The starting design is a nanobody that lies against UPF0301 protein H0U22_07275 from Geodermatophilaceae.

Target: MSPSPTPDRDRQPSTAHLGWAPGAGQDIVAGGLLIAMPVLADPNFSHTVIFVLEHSSDGTVGVVLNRPSEVSLEHVLPTWAPLATGSEFFHVGGPCQTDAALCLARGPLLDARAGIDGGRAELSALGLKPTGPGVFLADLDVEPVPSAQLISDIRVFAGYAGWSAGQLDAEIAEGAWVCLPSLPEDVFTISPATLWRTVLARQRGPLGILRSAPEDPALN

Starting design: EVQLVESGGGVVQPGGSLRLSCAASGFTFSDYVMYWYRQAAGIERELIAAISSGGAAVYVDSVKGRFTISRDNSENTMYLQMNSLRAEDTGLYYCARRLDDDVFSYLPNNRIWGQGTLVTVSS

The two are predicted to dock like this:
Amino acid sequence: MSPSPTPDRDRQPSTAHLGWAPGAGQDIVAGGLLIAMPVLADPNFSHTVIFVLEHSSDGTVGVVLNRPSEVSLEHVLPTWAPLATGSEFFHVGGPCQTDAALCLARGPLLDARAGIDGGRAELSALGLKPTGPGVFLADLDVEPVPSAQLISDIRVFAGYAGWSAGQLDAEIAEGAWVCLPSLPEDVFTISPATLWRTVLARQRGPLGILRSAPEDPALN
Amino acid sequence: EVQLVESGGGVVQPGGSLRLSCAASGFTFSDYVMYWYRQAAGIERELIAAISSGGAAVYVDSVKGRFTISRDNSENTMYLQMNSLRAEDTGLYYCARRLDDDVFSYLPNNRIWGQGTLVTVSS
């Protein structure tokens, strides 16, 4: 999608009136989702669901949720692998720093600890930081033995997706992405192949229609 | 320039005690989670204790009950009180700081390290 060189391009033919147009979701926020719209052909991102880890005036960082790999956690991260109760494999988180890993964790005891006075400071010492509704970043360099009793599942991502300042905003304005609220089951999906359609199917109105679309973006 | 300087290592008998210090400079010490690691010969560094900016402490099982991590933010200094020392506690002890409080601080190899102080527990 190419940007118009004039301000009037947002009025002709405005995609804001079509329901899968720019602005159909919410604003970009850490802990939210970016959903690749069918027109997005970039092989790194076609039909992806991205969890936003950070968003600021300096840019945005996220991980692709629905691209599992064949690389087993057990041989690379043996102390962490038992905590990966829903998926034993790395996920491809994005094209940046693909030899590095990010870890997300969840658990009702993590949620409870984060909700009490002083609990976030304790979690920080354990290398755990809240990053979305029921989702925590986990520092893989902090041994999980003290924290294992708090964690019910993890997902480990090789690499991440990054946008420079203003880049994601421009891509959203061009209709490449829609920002939507996350649920913890999105981040810790056990059904990555259907996640894209599942997230869209929760939406009322025109975005929900995409649940019936073929996976080939050319049919839009 | 960020600097972390460990001190207080030495030779001690089994069952004895040592207190390690980590003097920090070049940053706002009170803003950071601080760590103690140790490295035995031929083994990679292992985390042994961490302390949040607010003073909440965590330990690995092998040192819990014997070691106490603490910090004095007014002196920009972190401590490790080591009691009931055992031969397997022998090693080089490092203090470390996380790079920042952003997502990149959750990538591997995201520590700033001190030079280490040697602890020898001789039987």
């Amino acid at each position: 999608m190419s940007p118009s060189p004039t301000p009037d391009r947002d009025r002709q033919p405005s995609t804001a009136h079509l329901g899968w147009a720019p602005g159909a979701g919410q604003d970009i926020v850490a802990g939210g989702l970016l959903i690749a719209m069918p027109v997005l052909a970039d092989p790194n991102f076609s039909h992806t669901v991205i969890f936003v880890l950070e968003h600021s005036s300096d840019g945005t960082v996220g991980v692709v949720l629905n691209r599992p790999s064949e690389v087993s956690l057990e041989h690379v991260l043996p102390t962490w692998a038992p905590l990966a109760t829903g998926s034993e494999f790395f996920h491809v988180g994005g094209p940046c720093q693909t030899d590095a890993a990010l870890c997300l964790a969840r658990g009702p005891l993590l949620d409870a600890r984060a909700g009490i006075d002083g609990g976030r400071a304790e979690l920080s010492a354990l290398g755990l930081k809240p990053t979305g509704p029921g989702v925590f970043l986990a520092d893989l360099d902090v041994e999980p033995v003290p924290s294992a009793q708090l964690i019910s599942d993890i997902r480990v991502f090789a690499g991440y997706a990054g946008w420079s300042a203003g880049q994601l905003d421009a891509e959203i304005a061009e209709g490449a992405w829609v920002c939507l609220p996350s649920l913890p089951e999105d981040v810790f999906t056990i059904s990555p192949a259907t996640l894209w359609r599942t997230v869209l199917a929760r939406q009322r109105g025109p975005l929900g229609i995409l649940r019936s679309a073929p996976e080939d973006p050319a049919l839009n | 320039e960020v600097q972390l300087v460990e001190s207080g290592g030495g030779v001690v008998q089994p069952g004895g005690s040592l207190r390690l210090s980590c003097a920090a400079s070049g940053f706002t010490f009170s803003d950071y989670v601080m760590y103690w690691y140790r490295q035995a010969a031929g083994i990679e560094r292992e985390l042994i204790a961490a302390i949040s900016s607010g003073g909440a402490a965590v330990y690995v099982d092998s040192v819990k009950g014997r070691f106490t991590i603490s910090r004095d933010n007014s002196e920009n200094t972190m401590y490790l009180q080591m009691n009931s020392l055992r031969a397997e506690d022998t090693g080089l002890y490092y203090c470390a700081r996380r790079l920042d409080d952003d997502v990149f601080s959750y990538l591997p190899n995201n520590r700033i390290w001190g030079q280490g102080t040697l602890v020898t527990v001789s039987s």

Numbering runs sequentially along each chain, not by an antibody scheme. The binder's CDR1 and CDR2 rest on the target helix around Ala121 to Leu126. CDR3 spreads over neighboring strands and loops, where its Arg98 and Arg111 form salt bridges with target Asp139. All structures and outcomes here are computed predictions, untested by experiment.

## Variant 1

Problem: Binder Asp102 grazes target Glu54 and Lys129, while binder Phe104 rests on target Val61 and Tyr160. Could swapping Asp102 to Ser and Phe104 to Leu boost binding?

Solution: Yes, predicted binding improves, and this becomes the parent for further swaps. Leu104 keeps both contacts, Ser102 grazes only target Glu54, and binder Val103 loses target Leu102. Removing negative charge near a glutamate may help, but neither swap is tested alone.

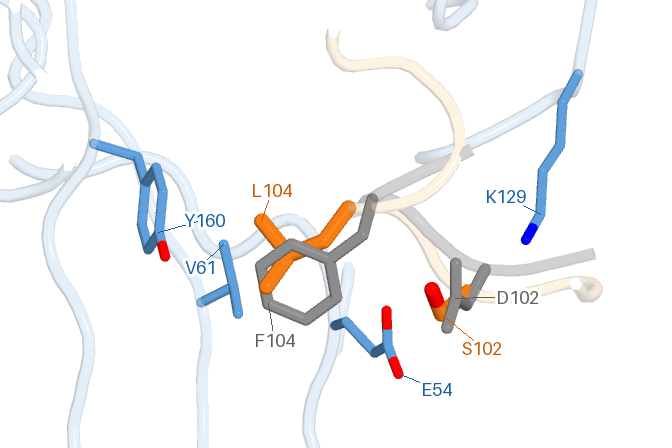
Asp102 to Ser and Phe104 to Leu (old gray, new orange), with target Glu54, Val61, Lys129 and Tyr160 (blue). Only one of the repeated predictions is pictured each time, with dashes for its possible hydrogen bonds; some don't hold up in repeat predictions, and the text doesn't count them.

## Variant 2

Problem: Binder Leu104 sits against target Val61 and Tyr160. Is Leu104 to Trp beneficial, detrimental or neutral?

Solution: Detrimental, by prediction. Trp104 keeps both partners and reaches target Pro5, so the contacts leave the drop unexplained. The bulky ring may fit less comfortably.

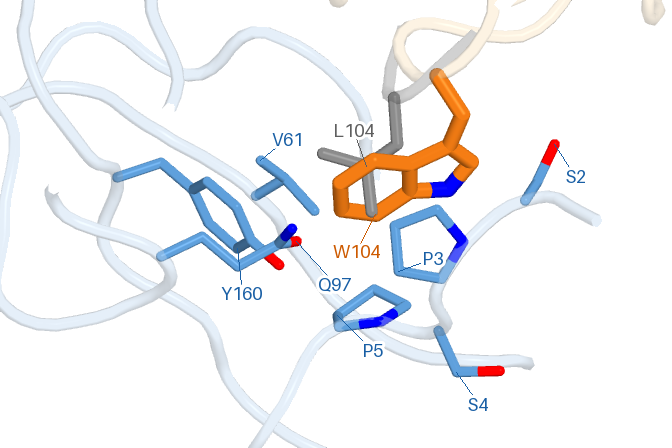
Leu104 to Trp, with target Pro5, Val61 and Tyr160.

## Variant 3

Problem: Binder Ala56 touches target Glu122. Does Ala56 to Val give better affinity than the parent has?

Solution: No, predicted affinity is about equal, so the parent stays. Val56 meets the same residue, and its extra carbons apparently add little.

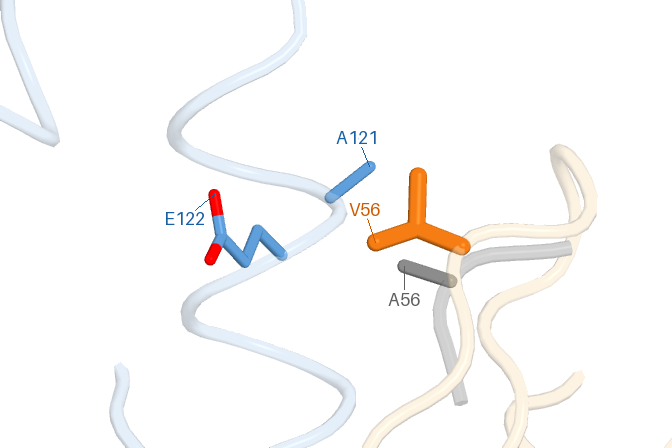
Ala56 to Val, with target Ala121 and Glu122.

## Variant 4

Problem: Binder Asp101 makes a backbone hydrogen bond with target Lys129. Could Asp101 to Trp strengthen binding?

Solution: No, modelled binding falls sharply. Trp101 loses that bond and only brushes target Glu54, although binder Val103 gains target Val61. A large ring replacing a small acid may shift how the loop sits.

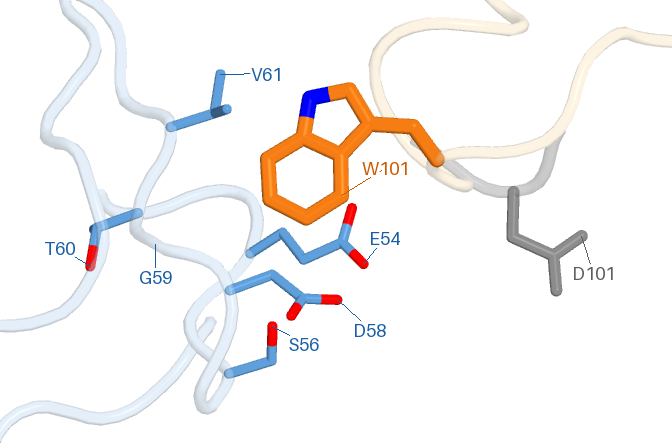
Asp101 to Trp, with the old binder laid onto the new pose, near target Glu54, Asp58 and Val61.

## Variant 5

Problem: Binder Tyr106 lies across target Lys129, Leu137, Ala138 and Asp139, and binder Arg111 pairs with that aspartate. Together, are Tyr106 to His and Arg111 to Thr beneficial, detrimental or neutral?

Solution: Strongly detrimental in the prediction, which cannot place the binder reliably. Losing tyrosine's broad packing surface is a plausible cause, but the two effects cannot be separated.

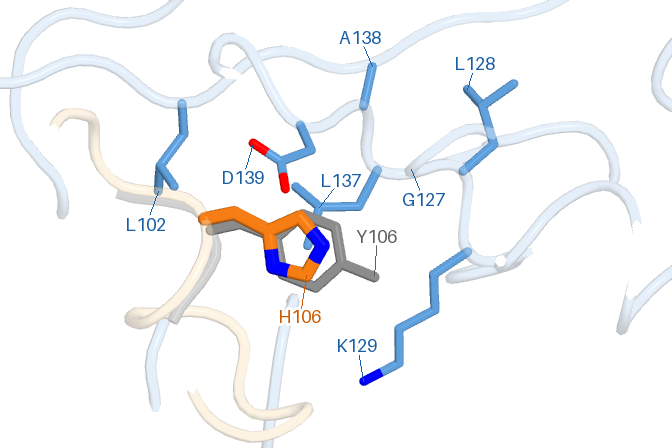
Tyr106 to His, with target Lys129, Leu137, Ala138 and Asp139.

## Variant 6

Problem: Binder Gly54 has no consistent target contact. Does Gly54 to Glu improve on the parent's affinity?

Solution: Yes, computed affinity is better, making this the new parent. Binder Glu54 settles against target Ala121, suggesting that the side chain helps by covering more of the helix.

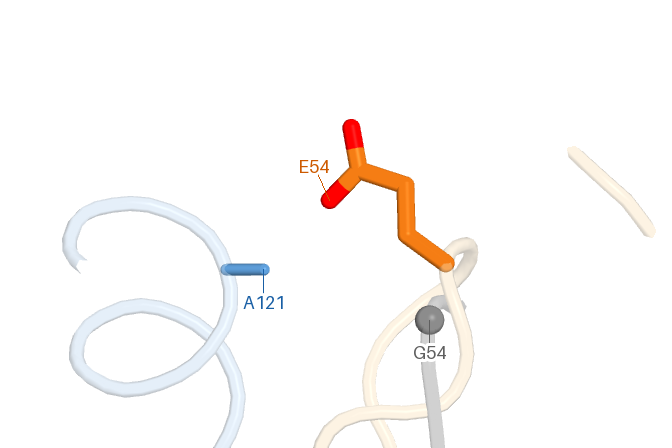
Gly54 to Glu, with target Ala121.

## Variant 7

Problem: Binder Ser52 touches target Ala121, and binder Arg111 bridges to target Asp139. Could Ser52 to Thr with Arg111 to Tyr boost binding?

Solution: No, binding is predicted to be far weaker. Thr52 keeps its contact, and Tyr111 packs against and hydrogen-bonds to Asp139. However, binder Glu54 and Ala56 both lose target Ala121, and Ala56 also loses target Glu122. Threonine's extra methyl may push CDR2 off the helix, though neither swap is isolated.

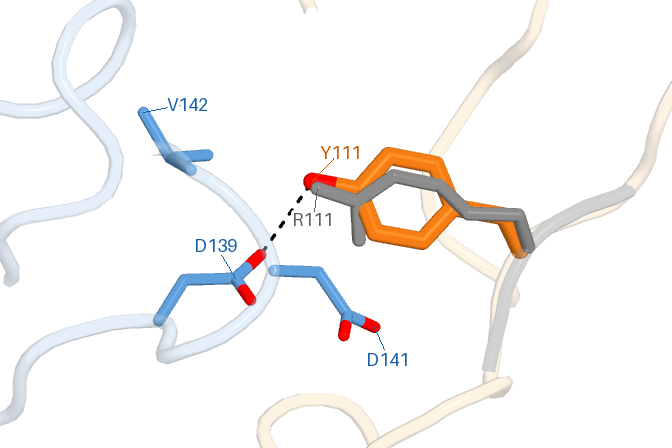
Arg111 to Tyr, with target Asp139, Asp141 and Val142.

## Variant 8

Problem: Binder Val103 nestles against target Leu53, Glu54 and Leu137, with a backbone hydrogen bond to that glutamate. Binder Arg111 pairs with target Asp139. Is Val103 to Arg plus Arg111 to His beneficial, detrimental or neutral?

Solution: Severely detrimental, as modelled, with no dependable placement from which to read contacts. A long, charged side chain probably suits the leucine-lined site poorly, although His111 may contribute.

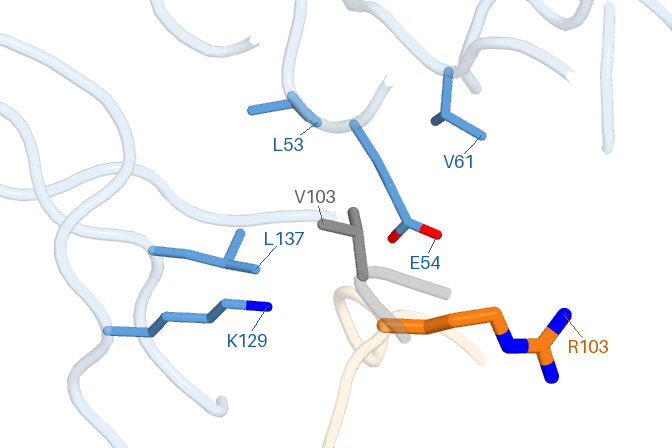
Val103 to Arg, with the variant laid onto the earlier pose, near target Leu53, Glu54 and Leu137.

## Variant 9

Problem: The parent's Val103 still contacts target Leu53, Glu54 and Leu137. Does Val103 to Leu give better affinity?

Solution: No, predicted affinity is much poorer. Leu103 retains those contacts and the backbone bond and adds target Val61, so lost contacts are not the explanation. The site may need valine's compact, beta-branched shape.

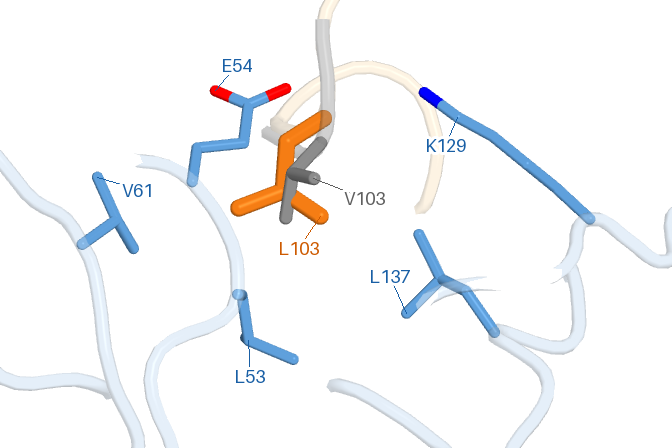
Val103 to Leu, with target Leu53, Glu54, Val61 and Leu137.

## Variant 10

Problem: Binder Tyr59 skims target Pro146, and binder Arg111 bridges to target Asp139. Could Tyr59 to Ile with Arg111 to Tyr strengthen binding?

Solution: No, expected binding stays about level, and neither swap is kept. Ile59 has no stable contact, while Tyr111 hydrogen-bonds to target Asp139 and leans on it and Asp141. Binder Tyr35 gains target Val142, and binder Val58 gains target Pro146. Tyr111 is tolerated here, which points suspicion at Thr52 in variant 7.

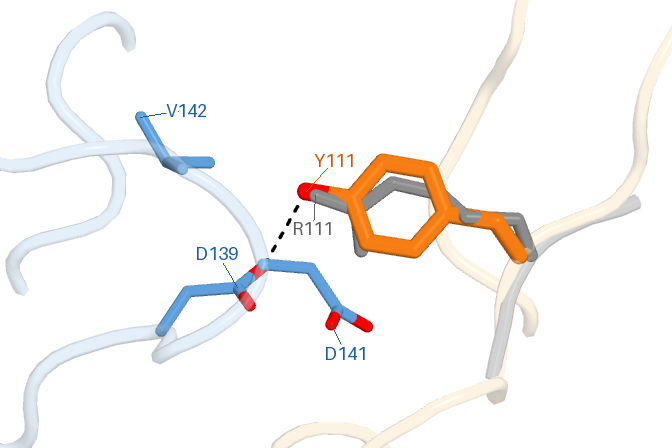
Arg111 to Tyr, beside target Asp139, Asp141 and Val142.

## Variant 11

Problem: Binder Ser52 meets target Ala121, and binder Arg111 pairs with target Asp139. Is Ser52 to Ala plus Arg111 to Phe beneficial, detrimental or neutral?

Solution: Neutral in the prediction, so the parent stands. Ala52 keeps its contact, while Phe111 only grazes target Asp139 and Val142. Binder Val33 gains target Ala125, and binder Tyr35 replaces Leu47 against target Val142. The Arg111 salt bridge seems dispensable here, perhaps because new packing compensates.

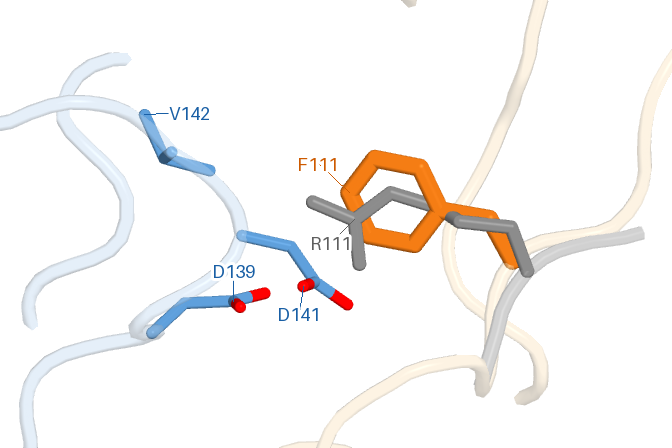
Arg111 to Phe, with target Asp139, Asp141 and Val142.

## Variant 12

Problem: Binder Val33 rests on target Ser124. Does Val33 to Asn give better affinity than the parent has?

Solution: No, computed affinity is poorer. Asn33 hydrogen-bonds to the serine's backbone and side chain, but these bonds may not repay the cost of stripping water from an amide.

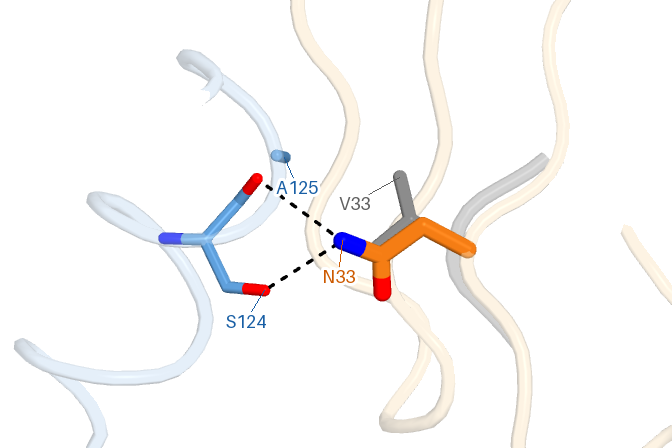
Val33 to Asn, with target Ser124 and Ala125.

## Variant 13

Problem: Binder Ser102 lightly touches target Glu54, as binder Asn110 does target Asp141. Could Ser102 to Ala with Asn110 to Val boost binding?

Solution: No, predicted binding weakens. Both contacts remain marginal. Binder Asp101 gains packing and a salt bridge with target Lys129, while binder Tyr106 loses target Ala138. One or both swapped positions may prefer a polar group that water can solvate.

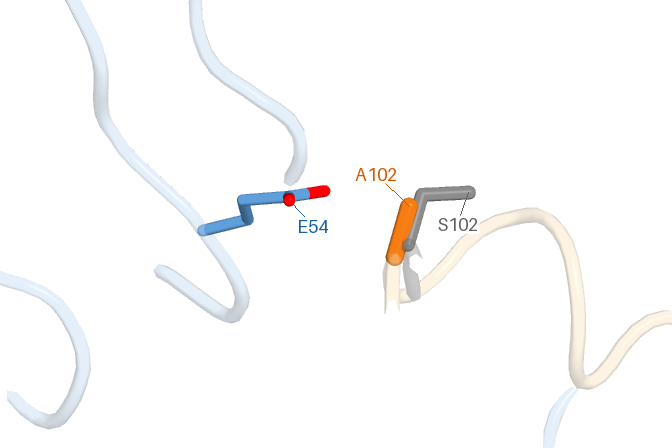
Ser102 to Ala, with target Glu54.

## Variant 14

Problem: Binder Val58 lies on target Ala125 and Leu126, and binder Asn109 makes a backbone hydrogen bond with target Asp141. Is Val58 to Met plus Asn109 to Gly beneficial, detrimental or neutral?

Solution: Beneficial, by prediction, and both swaps enter the parent. Met58 keeps both partners and reaches target Pro146, Gly109 preserves the backbone bond, and binder Val103 gains target Val61. Methionine's reach, glycine's backbone freedom or both could be responsible.

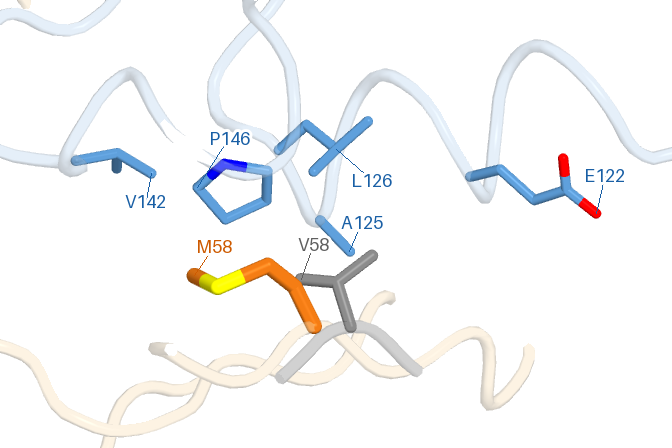
Val58 to Met, with target Ala125, Leu126 and Pro146.

## Variant 15

Problem: Binder Met58 spans target Ala125, Leu126 and Pro146, and binder Gly109 has a backbone hydrogen bond with target Asp141. Does Met58 to Val with Gly109 to Arg improve affinity?

Solution: No, modelled affinity is poorer. Val58 no longer reaches Pro146. Arg109 keeps the backbone bond, and target Asp141 gains salt bridges with binder Arg109 and Arg111 and a hydrogen bond with binder Tyr37. Yet binder Leu47 loses target Val142, and binder Ala56 loses target Ala121. Lost packing may outweigh the new polar bonds, though either swap could be at fault.

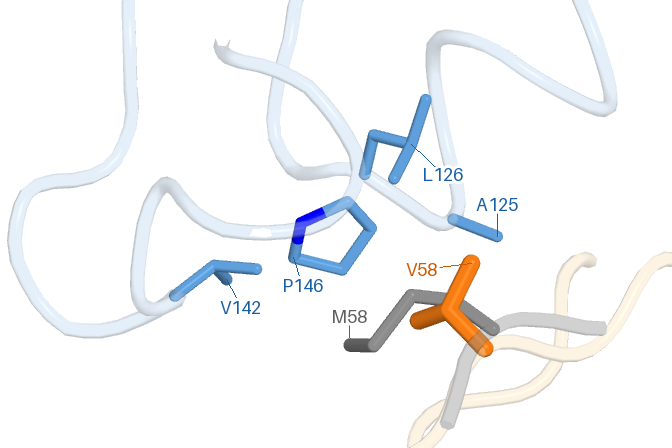
Met58 to Val, with target Ala125, Leu126 and Pro146.

## What the predictions favor

The best design is variant 14, predicted to bind far better than the start. It carries Gly54 to Glu, Val58 to Met, Asp102 to Ser, Phe104 to Leu and Asn109 to Gly.

Final design: EVQLVESGGGVVQPGGSLRLSCAASGFTFSDYVMYWYRQAAGIERELIAAISSEGAAMYVDSVKGRFTISRDNSENTMYLQMNSLRAEDTGLYYCARRLDDSVLSYLPGNRIWGQGTLVTVSS

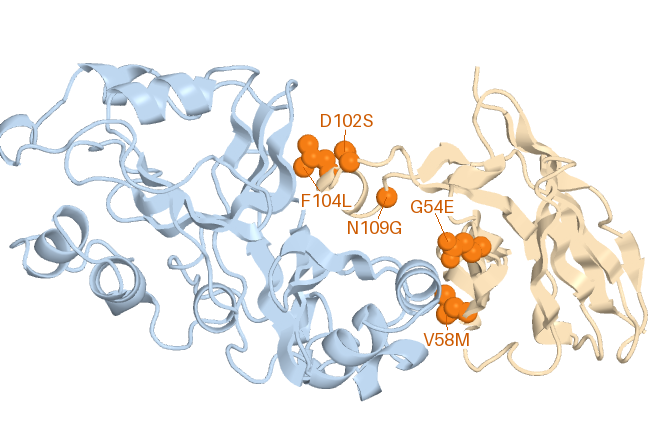
The final complex, with the target pale blue, the binder pale orange and side chains changed from the start as orange spheres.

The predictions favor a closely fitted, largely hydrophobic CDR3. Binder Val103 sits against target Leu53 and Leu137, binder Leu104 against target Val61 and Tyr160, and binder Tyr106 across target Lys129 and Leu137 to Asp139. Binder Leu107 and Arg98, never varied, add packing and a salt bridge. Binder position 111 accepts aromatic replacements in some pairings, without gain.

Along the target helix, the favored binder has nonpolar Val33, a small residue at 52, and side chains at 54 and 58 long enough to reach target Ala121 and Pro146, respectively.

The predictions discourage tryptophan at binder positions 101 and 104, enlarging Val103, and asparagine at 33. Paired swaps also cast doubt on binder Thr52, His106 and Arg109. On this surface, a snug fit appears to matter more than additional hydrogen bonds or salt bridges.